Editing a minibinder against an HPt domain-containing protein from Microlunatus

Target sequence: MSETESRSPESGPKEPISRLLATIAGQARRTNQVRIEQLRAALERAGEHGLDRAGWGVAERTAHQLAGSAGTFGFAGVSERARQLEHFFADTAGTTPDPERLTAARVALEEASAQLADDLQLDY

Starting binder: SSRAIRRAIRPVVKEVYRAAKDLEEFIESSDSLDDLAKKELTSLVDAIREQVEYLEPYPSEESIRLLRELEELLIRAIEDWGGDD

Predicted structure:
Amino acid sequence: MSETESRSPESGPKEPISRLLATIAGQARRTNQVRIEQLRAALERAGEHGLDRAGWGVAERTAHQLAGSAGTFGFAGVSERARQLEHFFADTAGTTPDPERLTAARVALEEASAQLADDLQLDY
Amino acid sequence: SSRAIRRAIRPVVKEVYRAAKDLEEFIESSDSLDDLAKKELTSLVDAIREQVEYLEPYPSEESIRLLRELEELLIRAIEDWGGDD
């Protein structure tokens, strides 16, 4: 019937804007948890039998989205590690991963996962 | 409340709307965003526009400060989602 967002019972702007941003950040956090699971699966496949051409592209784009979303919503450490993953998938696409690079990518993923589970930004 | 603050809020509102339009144009032109990412950013733009409409009728130094934070968030989103590719 009426548009509910326009009927705030409180006068003044402070609390609605903080609550809105917190809601959006919470949604982004949940979406980024999904992205982390997708990247974990991609790294497992890359280590076992590789990905097809589409799979490498999807993983690279997923890491790109994770970096963007995490950076925008204040998870700078997650964003930095997502950039590392993006570069790994871009550099490795269509080849057999170097074992040391694959290990470094898995570490970056698990560090991002841990940081996203912790609401505090590491060091920033 | 004061006339000075009512006048001061107008250009800040305009800058937030400009930044929101810039982010929309980024979303439309980007080749690197999938549908989920476009929805995520569009939701942010829409939410910020709603907040501007909520804040504009209540001019205060705090409203102006909050509007500048919203502008900064929109500008940062373009940088973060654009990245270095």

All structures and binding outcomes here are computational estimates, and none has been measured.

1. What does Ser32Thr + Asp34Ser + Ser63Trp do to the starting binder? Loop residue Ser32 hydrogen-bonds to the target's His64 and, through its backbone, Gln65. Nearby Asp34 rests against Gln65, while Ser63 in helix 3 has no lasting contact. Result: Predicted binding is much weaker, and the mutant cannot be placed reliably on the target. Disturbing the loop may be responsible, but the edits cannot be judged separately.

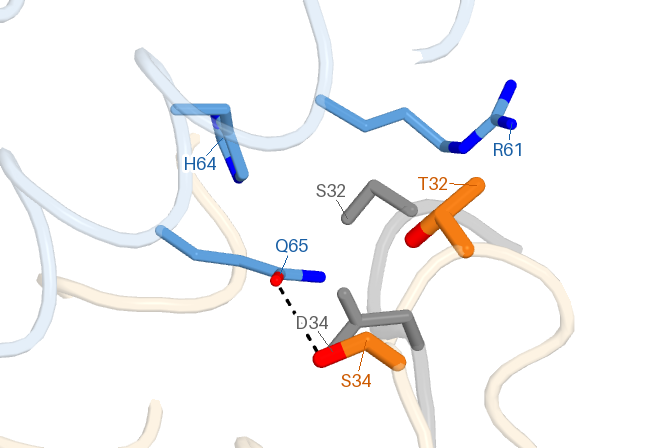
Ser32Thr and Asp34Ser near target Arg61, His64 and Gln65, with old side chains in gray, new ones in orange and target residues in blue. Only one of the repeated predictions is pictured each time, with dashes for its possible hydrogen bonds; the description keeps to bonds found in a majority of the models.

2. How does Trp81His fare? In helix 3, Trp81 lies against the target's Gln65, Gly68 and Ser69 and hydrogen-bonds to His64, Gly68 and Thr72. Result: The modelled interface deteriorates sharply, leaving no dependable binding position. Glycine leaves a helix surface open to a broad ring, and histidine is probably too small to cover this patch.

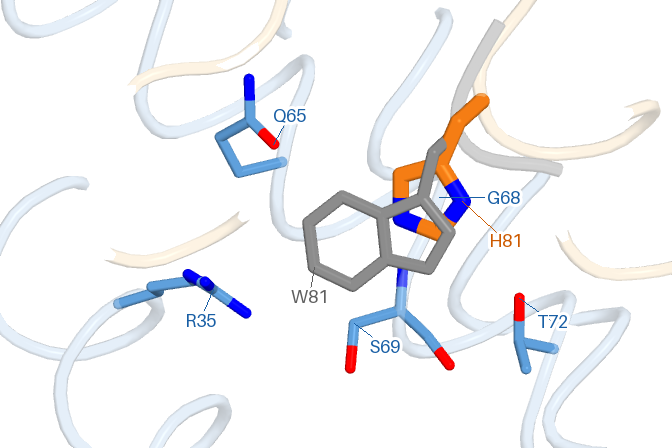
Trp81His with target Arg35, Gln65, Gly68, Ser69 and Thr72.

3. What follows from Ser32Arg + Tyr58Arg? Ser32 bonds to the target's His64 and Gln65, whereas Tyr58, in another loop, makes no regular contact. Result: The modelled interaction gets stronger, and this mutant becomes the parent sequence for further edits. Arg32 keeps the backbone bond to Gln65, lies along His64 and forms a salt bridge with the target's Glu86. Since Arg58 stays clear of the target, that added reach and charge are the likelier cause, though neither edit is tested alone.

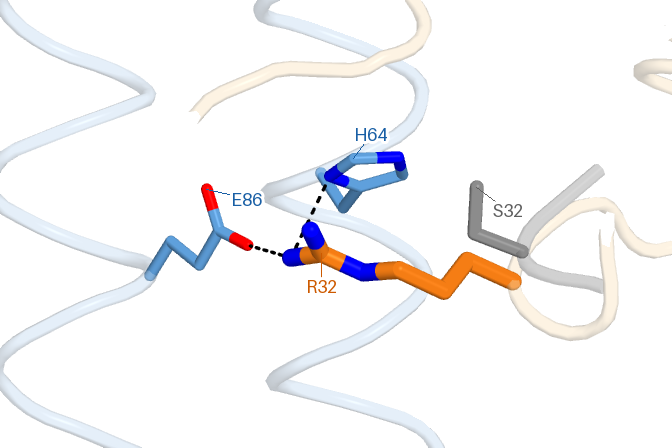
Ser32Arg with target His64 and Glu86.

4. What is the effect of Leu44His? Leu44, in helix 2, lightly brushes the target's Ile24, Thr72 and Phe73. Result: The edit is predicted to impair binding severely. His44 presses against Ile24 and Phe73, while the binder's Asp34 loses touch with Gln65. Closer contact is evidently not enough, perhaps because a polar ring is poorly suited to these greasy neighbours.

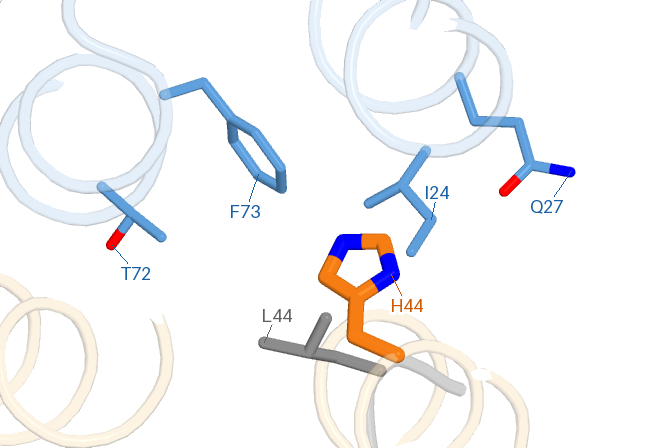
Leu44His with target Ile24, Gln27, Thr72 and Phe73.

5. How does helix 2 respond to Ala47Lys + Tyr54Gln? Ala47 sits against the target's Leu20 and Ile24, and Tyr54 against Pro16. Result: Predicted binding is weaker. Lys47 meets the same residues as alanine, but Gln54 leaves Pro16 and only grazes Lys14. Either a charge beside hydrophobic residues or the loss of ring packing on proline could account for this.

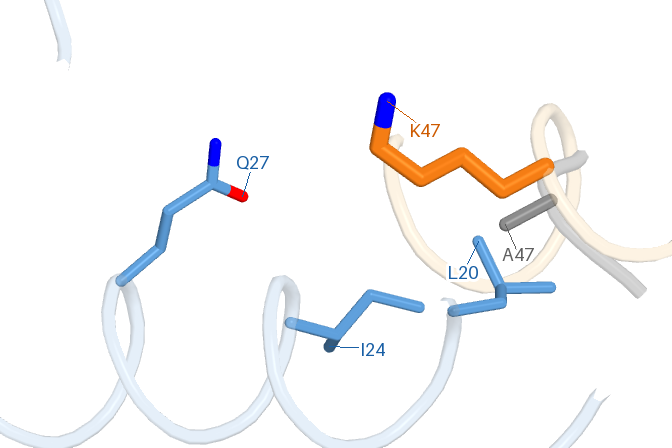
Ala47Lys with target Leu20, Ile24 and Gln27.

6. What happens with Glu40Asp + Leu66Met + Leu73Arg? Glu40, in helix 2, forms a salt bridge with the target's Arg35 and a hydrogen bond with Ser69. In helix 3, Leu66 contacts Ile17 and Leu73 contacts Thr72. Result: The modelled interaction gets weaker, and the binder shifts. Asp40 gives up both polar links and lies against Phe73, Met66 only skims Pro13 and Ile17, and Arg73 meets Leu21. The binder's Asp34 picks up Arg35, but its Arg76 loses a hydrogen bond to the Thr72 backbone. Any of the edits could contribute.

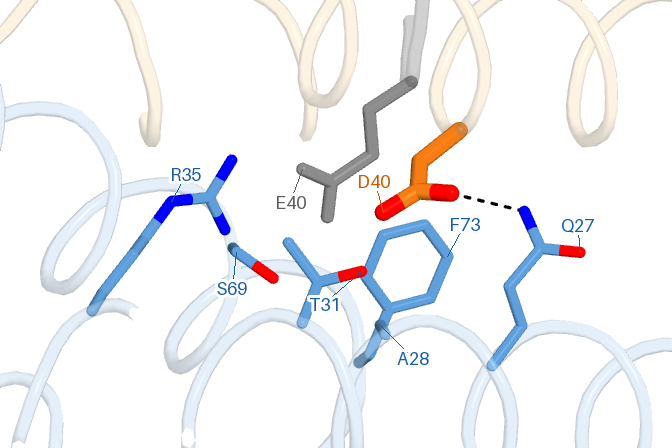
Glu40Asp with target Gln27, Ala28, Thr31, Arg35, Ser69 and Phe73.

7. What comes of Ala37Glu + Glu62Asp? Ala37, in helix 2, nestles against the target's Gln65, and Glu62 in helix 3 has no stable partner. Result: Predicted binding is far weaker, with no reliable arrangement of the complex. A longer, charged side chain may not fit where alanine did, although Glu62Asp cannot be excluded as a cause.

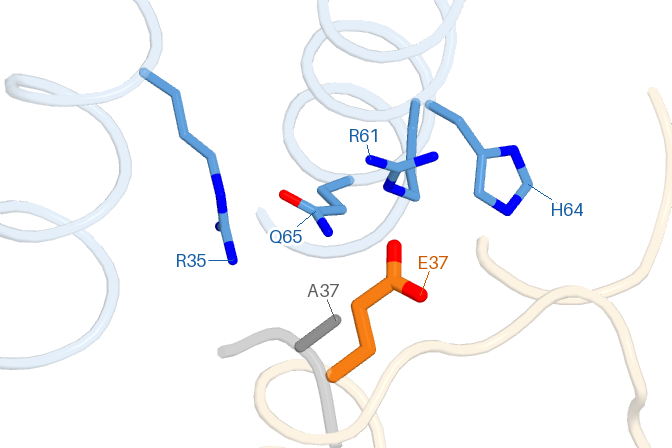
Ala37Glu with target Arg35, Arg61, His64 and Gln65.

8. Where does Asp34Ser + Leu36Lys + Arg65Tyr lead? Asp34 touches the target's Gln65, and Leu36 in helix 2 leans on Thr31. The binder's own Arg65, in helix 3, has no steady contact. Result: The modelled interface deteriorates greatly. Ser34 hydrogen-bonds to Gln65, Lys36 hardly reaches Thr31, and Tyr65 remains unengaged. The binder's Glu40 also loses its bond to Ser69. Replacing an acid and adding a lysine near the target's positive Arg35 may be unfavorable.

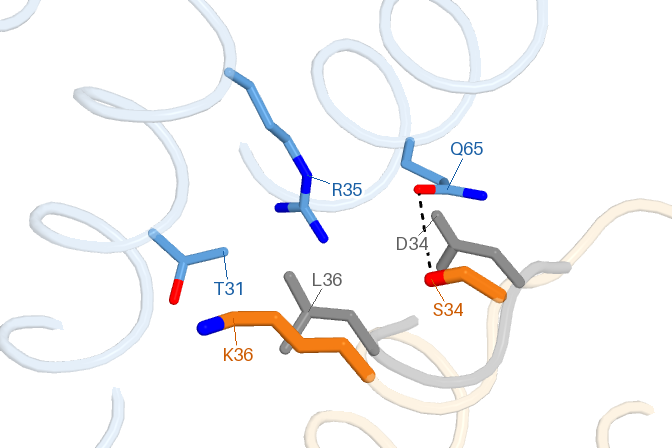
Leu36Lys and Asp34Ser with target Thr31, Arg35 and Gln65.

9. What does Leu33Arg + Asp80Ala change? Loop residue Leu33 grazes the target's Gln65. Asp80, in helix 3, covers Gly68 and Gly71 and hydrogen-bonds to Thr72 and Arg83. Result: The modelled interaction gets much weaker. Ala80 still covers the glycines but loses those bonds, and Arg33 finds no partner. Elsewhere, the binder's Asp34 and Gln51 stop packing against Gln65 and Ile17, respectively. The lost bonds may matter, but so may the altered loop.

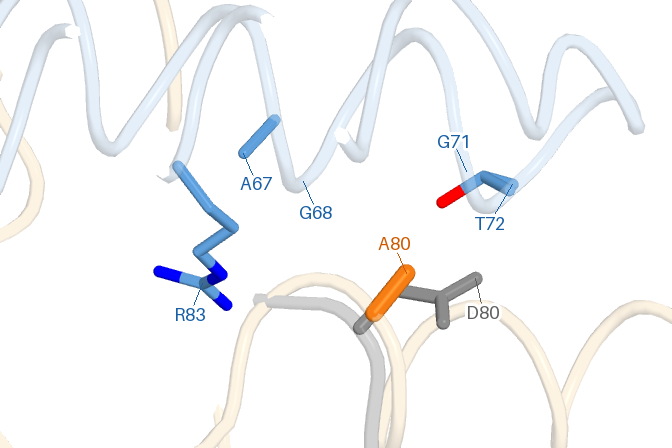
Asp80Ala with target Ala67, Gly68, Gly71, Thr72 and Arg83.

10. What does Glu40Asp do by itself? In the parent sequence, Glu40 links the target's Arg35 and Ser69. Result: The edit is predicted to impair binding. Asp40 loses both links and merely brushes Gln27, Ala28 and Thr31, while the binder's Asp34 pairs with Arg35 instead. The charge is unchanged, so the likely problem is that aspartate is one carbon too short.

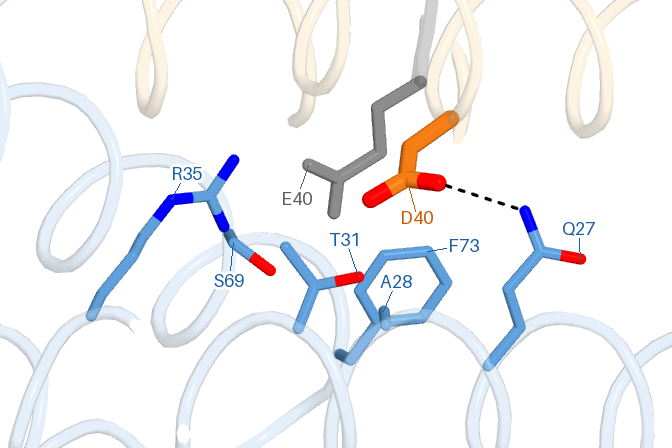
Glu40Asp alone, with target Gln27, Ala28, Thr31, Arg35, Ser69 and Phe73.

11. How does Ala77Leu + Asp80Asn affect helix 3? Ala77 just reaches the target's Thr72, and Asp80 lies over Gly68 and Gly71, bonding to Thr72 and Arg83. Result: Predicted binding is much weaker. Leu77 presses on Thr72, and Asn80 stays over the glycines but trades the old bonds for one to the Gly71 backbone. The binder's Leu73 and Arg76 lose their hold on Thr72, suggesting that the bulkier leucine crowds its neighbours, though Asn80 may share the blame.

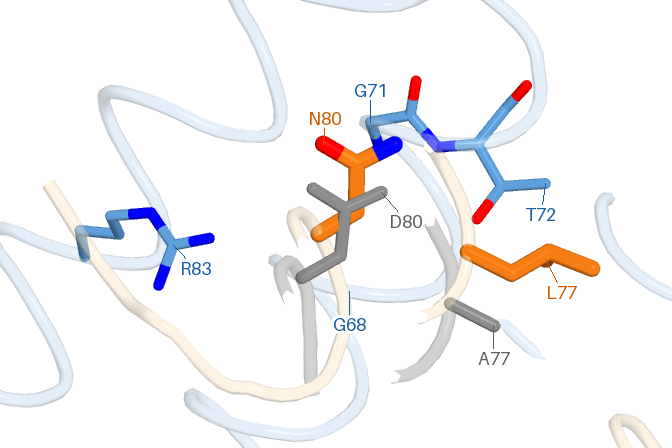
Asp80Asn and Ala77Leu with target Gly68, Gly71, Thr72 and Arg83.

12. What about Leu55Trp + Leu73Ser + Trp81Arg? Leu55, in helix 2, has no consistent contact in the parent sequence. Leu73 rests on the target's Thr72, and Trp81 spans the patch around Gly68. Result: The modelled interface deteriorates, and the binder docks differently. Arg81 forms a salt bridge with the target's Glu15, Ser73 meets Leu20, and Trp55 skims Gln27 and Thr31. Losing the Trp81 ring plausibly releases the original arrangement.

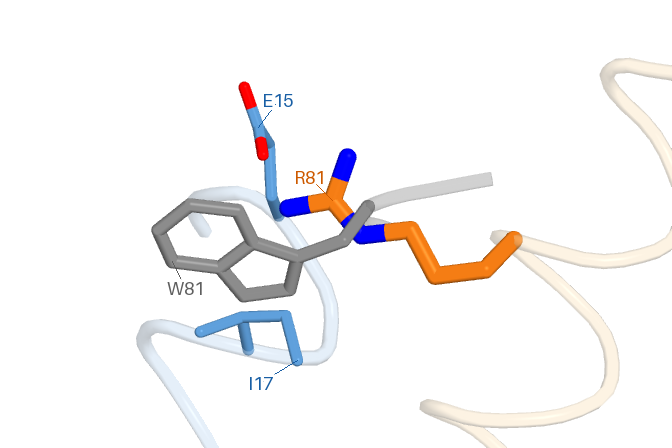
Trp81Arg with target Glu15 and Ile17, the old binder overlaid on the new pose.

13. How does Ala77Gly compare with the parent sequence? Ala77 makes only light contact with the target's Thr72. Result: The modelled interaction gets weaker. Gly77 touches Thr72 just as lightly, so the contacts offer no explanation. Glycine may make this stretch of helix less stable.

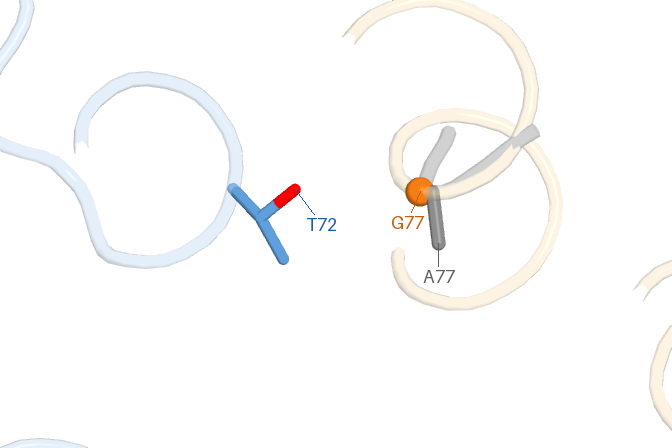
Ala77Gly with target Thr72.

14. What is the outcome of Glu50Asp + Glu69Gln + Trp81Asp? Glu50 in helix 2 brushes the target's Leu20, Glu69 in helix 3 has no regular contact, and Trp81 covers Gln65, Gly68 and Ser69. Result: The combination is predicted to impair binding heavily, and no trustworthy complex emerges. Given the effect of Trp81His alone, removing the tryptophan is the leading suspect.

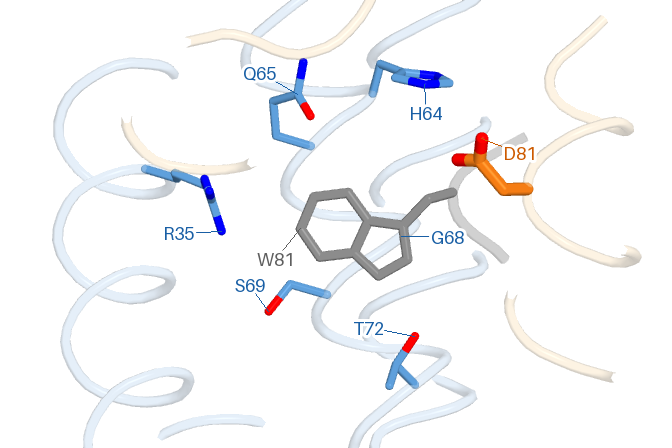
Trp81Asp with target Arg35, His64, Gln65, Gly68, Ser69 and Thr72, the mutant overlaid on the earlier design's pose.

15. What does Gln51Gly do in helix 2? Gln51 lies against the target's Ile17 and Leu20 and hydrogen-bonds to the Ile17 backbone. Result: Predicted binding is stronger, and the edit joins the parent sequence. Gly51 has little contact itself, but the binder's Leu55 now packs against Pro13 and Ile17, and its Glu62 against Pro13, although Leu70 leaves Ile17. Removing the side chain probably lets the surrounding residues settle closer to the target.

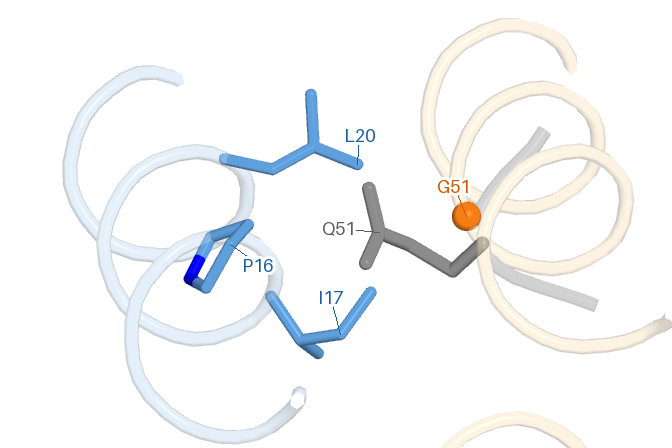
Gln51Gly with target Pro16, Ile17 and Leu20.

16. How does Leu36Val + Glu72Ala + Asp80Arg turn out? Leu36 contacts the target's Thr31, and the binder's Glu72 in helix 3 has no lasting partner. Asp80 covers Gly68 and Gly71, by now bonding only to the Thr72 backbone. Result: The modelled interface improves, and all three edits are carried forward. Arg80 covers the glycines without that bond, Val36 lightly touches Thr31 and Arg35, and Ala72 stays unengaged. The binder's Leu44 also loses contact with Phe73. These contacts do not explain the gain or single out an edit, but they show that position 80 need not be acidic.

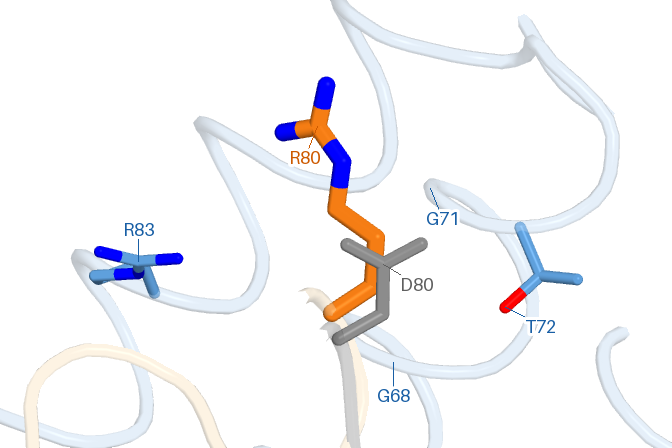
Asp80Arg with target Gly68, Gly71, Thr72 and Arg83.

17. Does Gly82Ala make a difference? Gly82 follows Trp81 in helix 3 and has no steady target contact. Result: Predicted binding is essentially unchanged, and the edit is not kept. Ala82 only grazes the target's His64, apparently too little to matter.

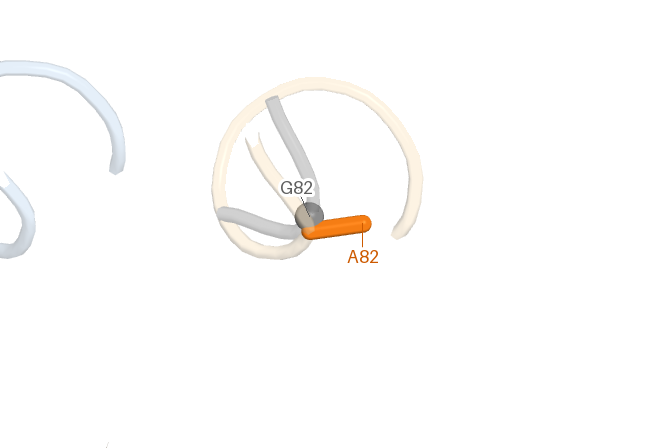
Gly82Ala, with no target residue close enough to draw.

18. What happens with Ala47Gly? Ala47 sits against the target's Leu20 and Ile24. Result: The modelled interaction stays about the same, so the parent sequence keeps alanine. Gly47 touches both residues more faintly, suggesting that the methyl group contributes little.

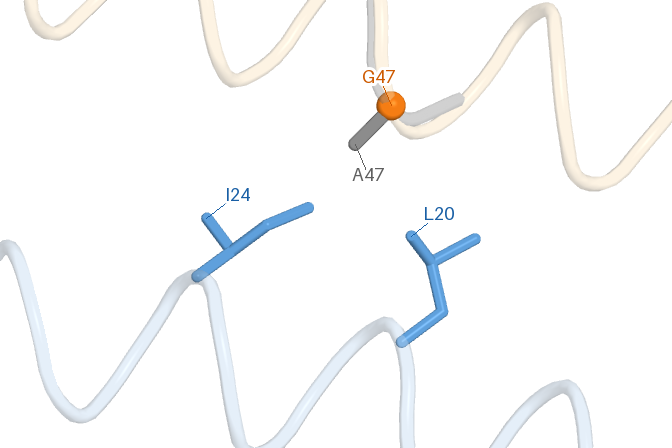
Ala47Gly with target Leu20 and Ile24.

19. What is the effect of Pro57Gly? Pro57 lies in the loop between helices 2 and 3, without a regular target contact. Result: The modelled interface neither improves nor deteriorates appreciably, and proline stays. Gly57 makes no steady contact either, which probably explains the tolerance.

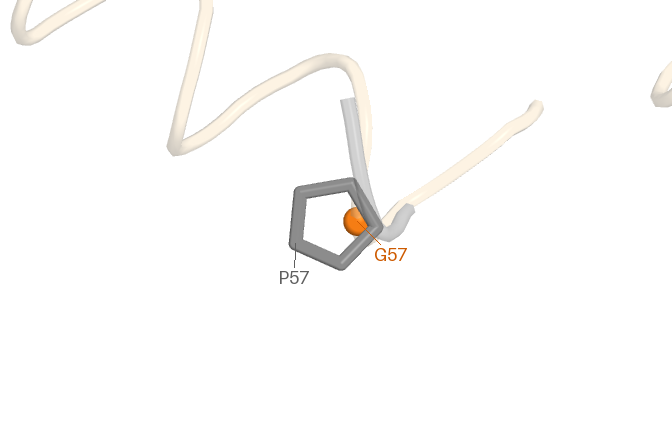
Pro57Gly, with no target residue near enough to show.

The best design is mutant 16, carrying Ser32Arg + Leu36Val + Gln51Gly + Tyr58Arg + Glu72Ala + Asp80Arg. Its predicted binding is far stronger than that of the starting binder, and its interface is modelled with confidence.

Final sequence: SSRAIRRAIRPVVKEVYRAAKDLEEFIESSDRLDDVAKKELTSLVDAIREGVEYLEPRPSEESIRLLRELEALLIRAIERWGGDD

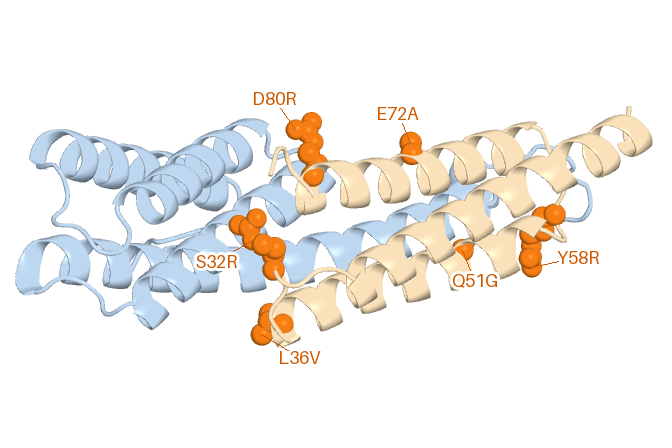
The final complex, with the target in pale blue, the binder in pale orange and side chains that differ from the start as orange spheres.

What does this target want from a binder? Around the target's Gly68, the predictions favor the broad, hydrogen-bonding ring of Trp81, as every mutant without it fares worse. They also favor charged side chains long enough to reach their partners: Glu40 for the target's Arg35 and Ser69, and probably Arg32, which in the final model pairs with both Glu60 and Glu86. Around the target's Thr72, the final binder uses Leu73 and Arg76, with Arg80 over the neighbouring glycines.

Along the target's Pro13, Pro16, Ile17, Leu20, Leu21 and Ile24, the predictions favor largely hydrophobic packing, supplied by the binder's Leu44, Tyr54, Leu55, Leu66 and Leu70. Small residues appear to make room for this fit, with glycine at binder position 51 and alanine or glycine at 47. Alanine is the best-supported choice at 77 and, less certainly, at 37.

The predictions argue against replacing Trp81, shortening Glu40, putting histidine at 44 or putting glycine at 77. Extra bulk or charge at 37, 47 and 77 is also suspect, though that evidence comes only from combined edits.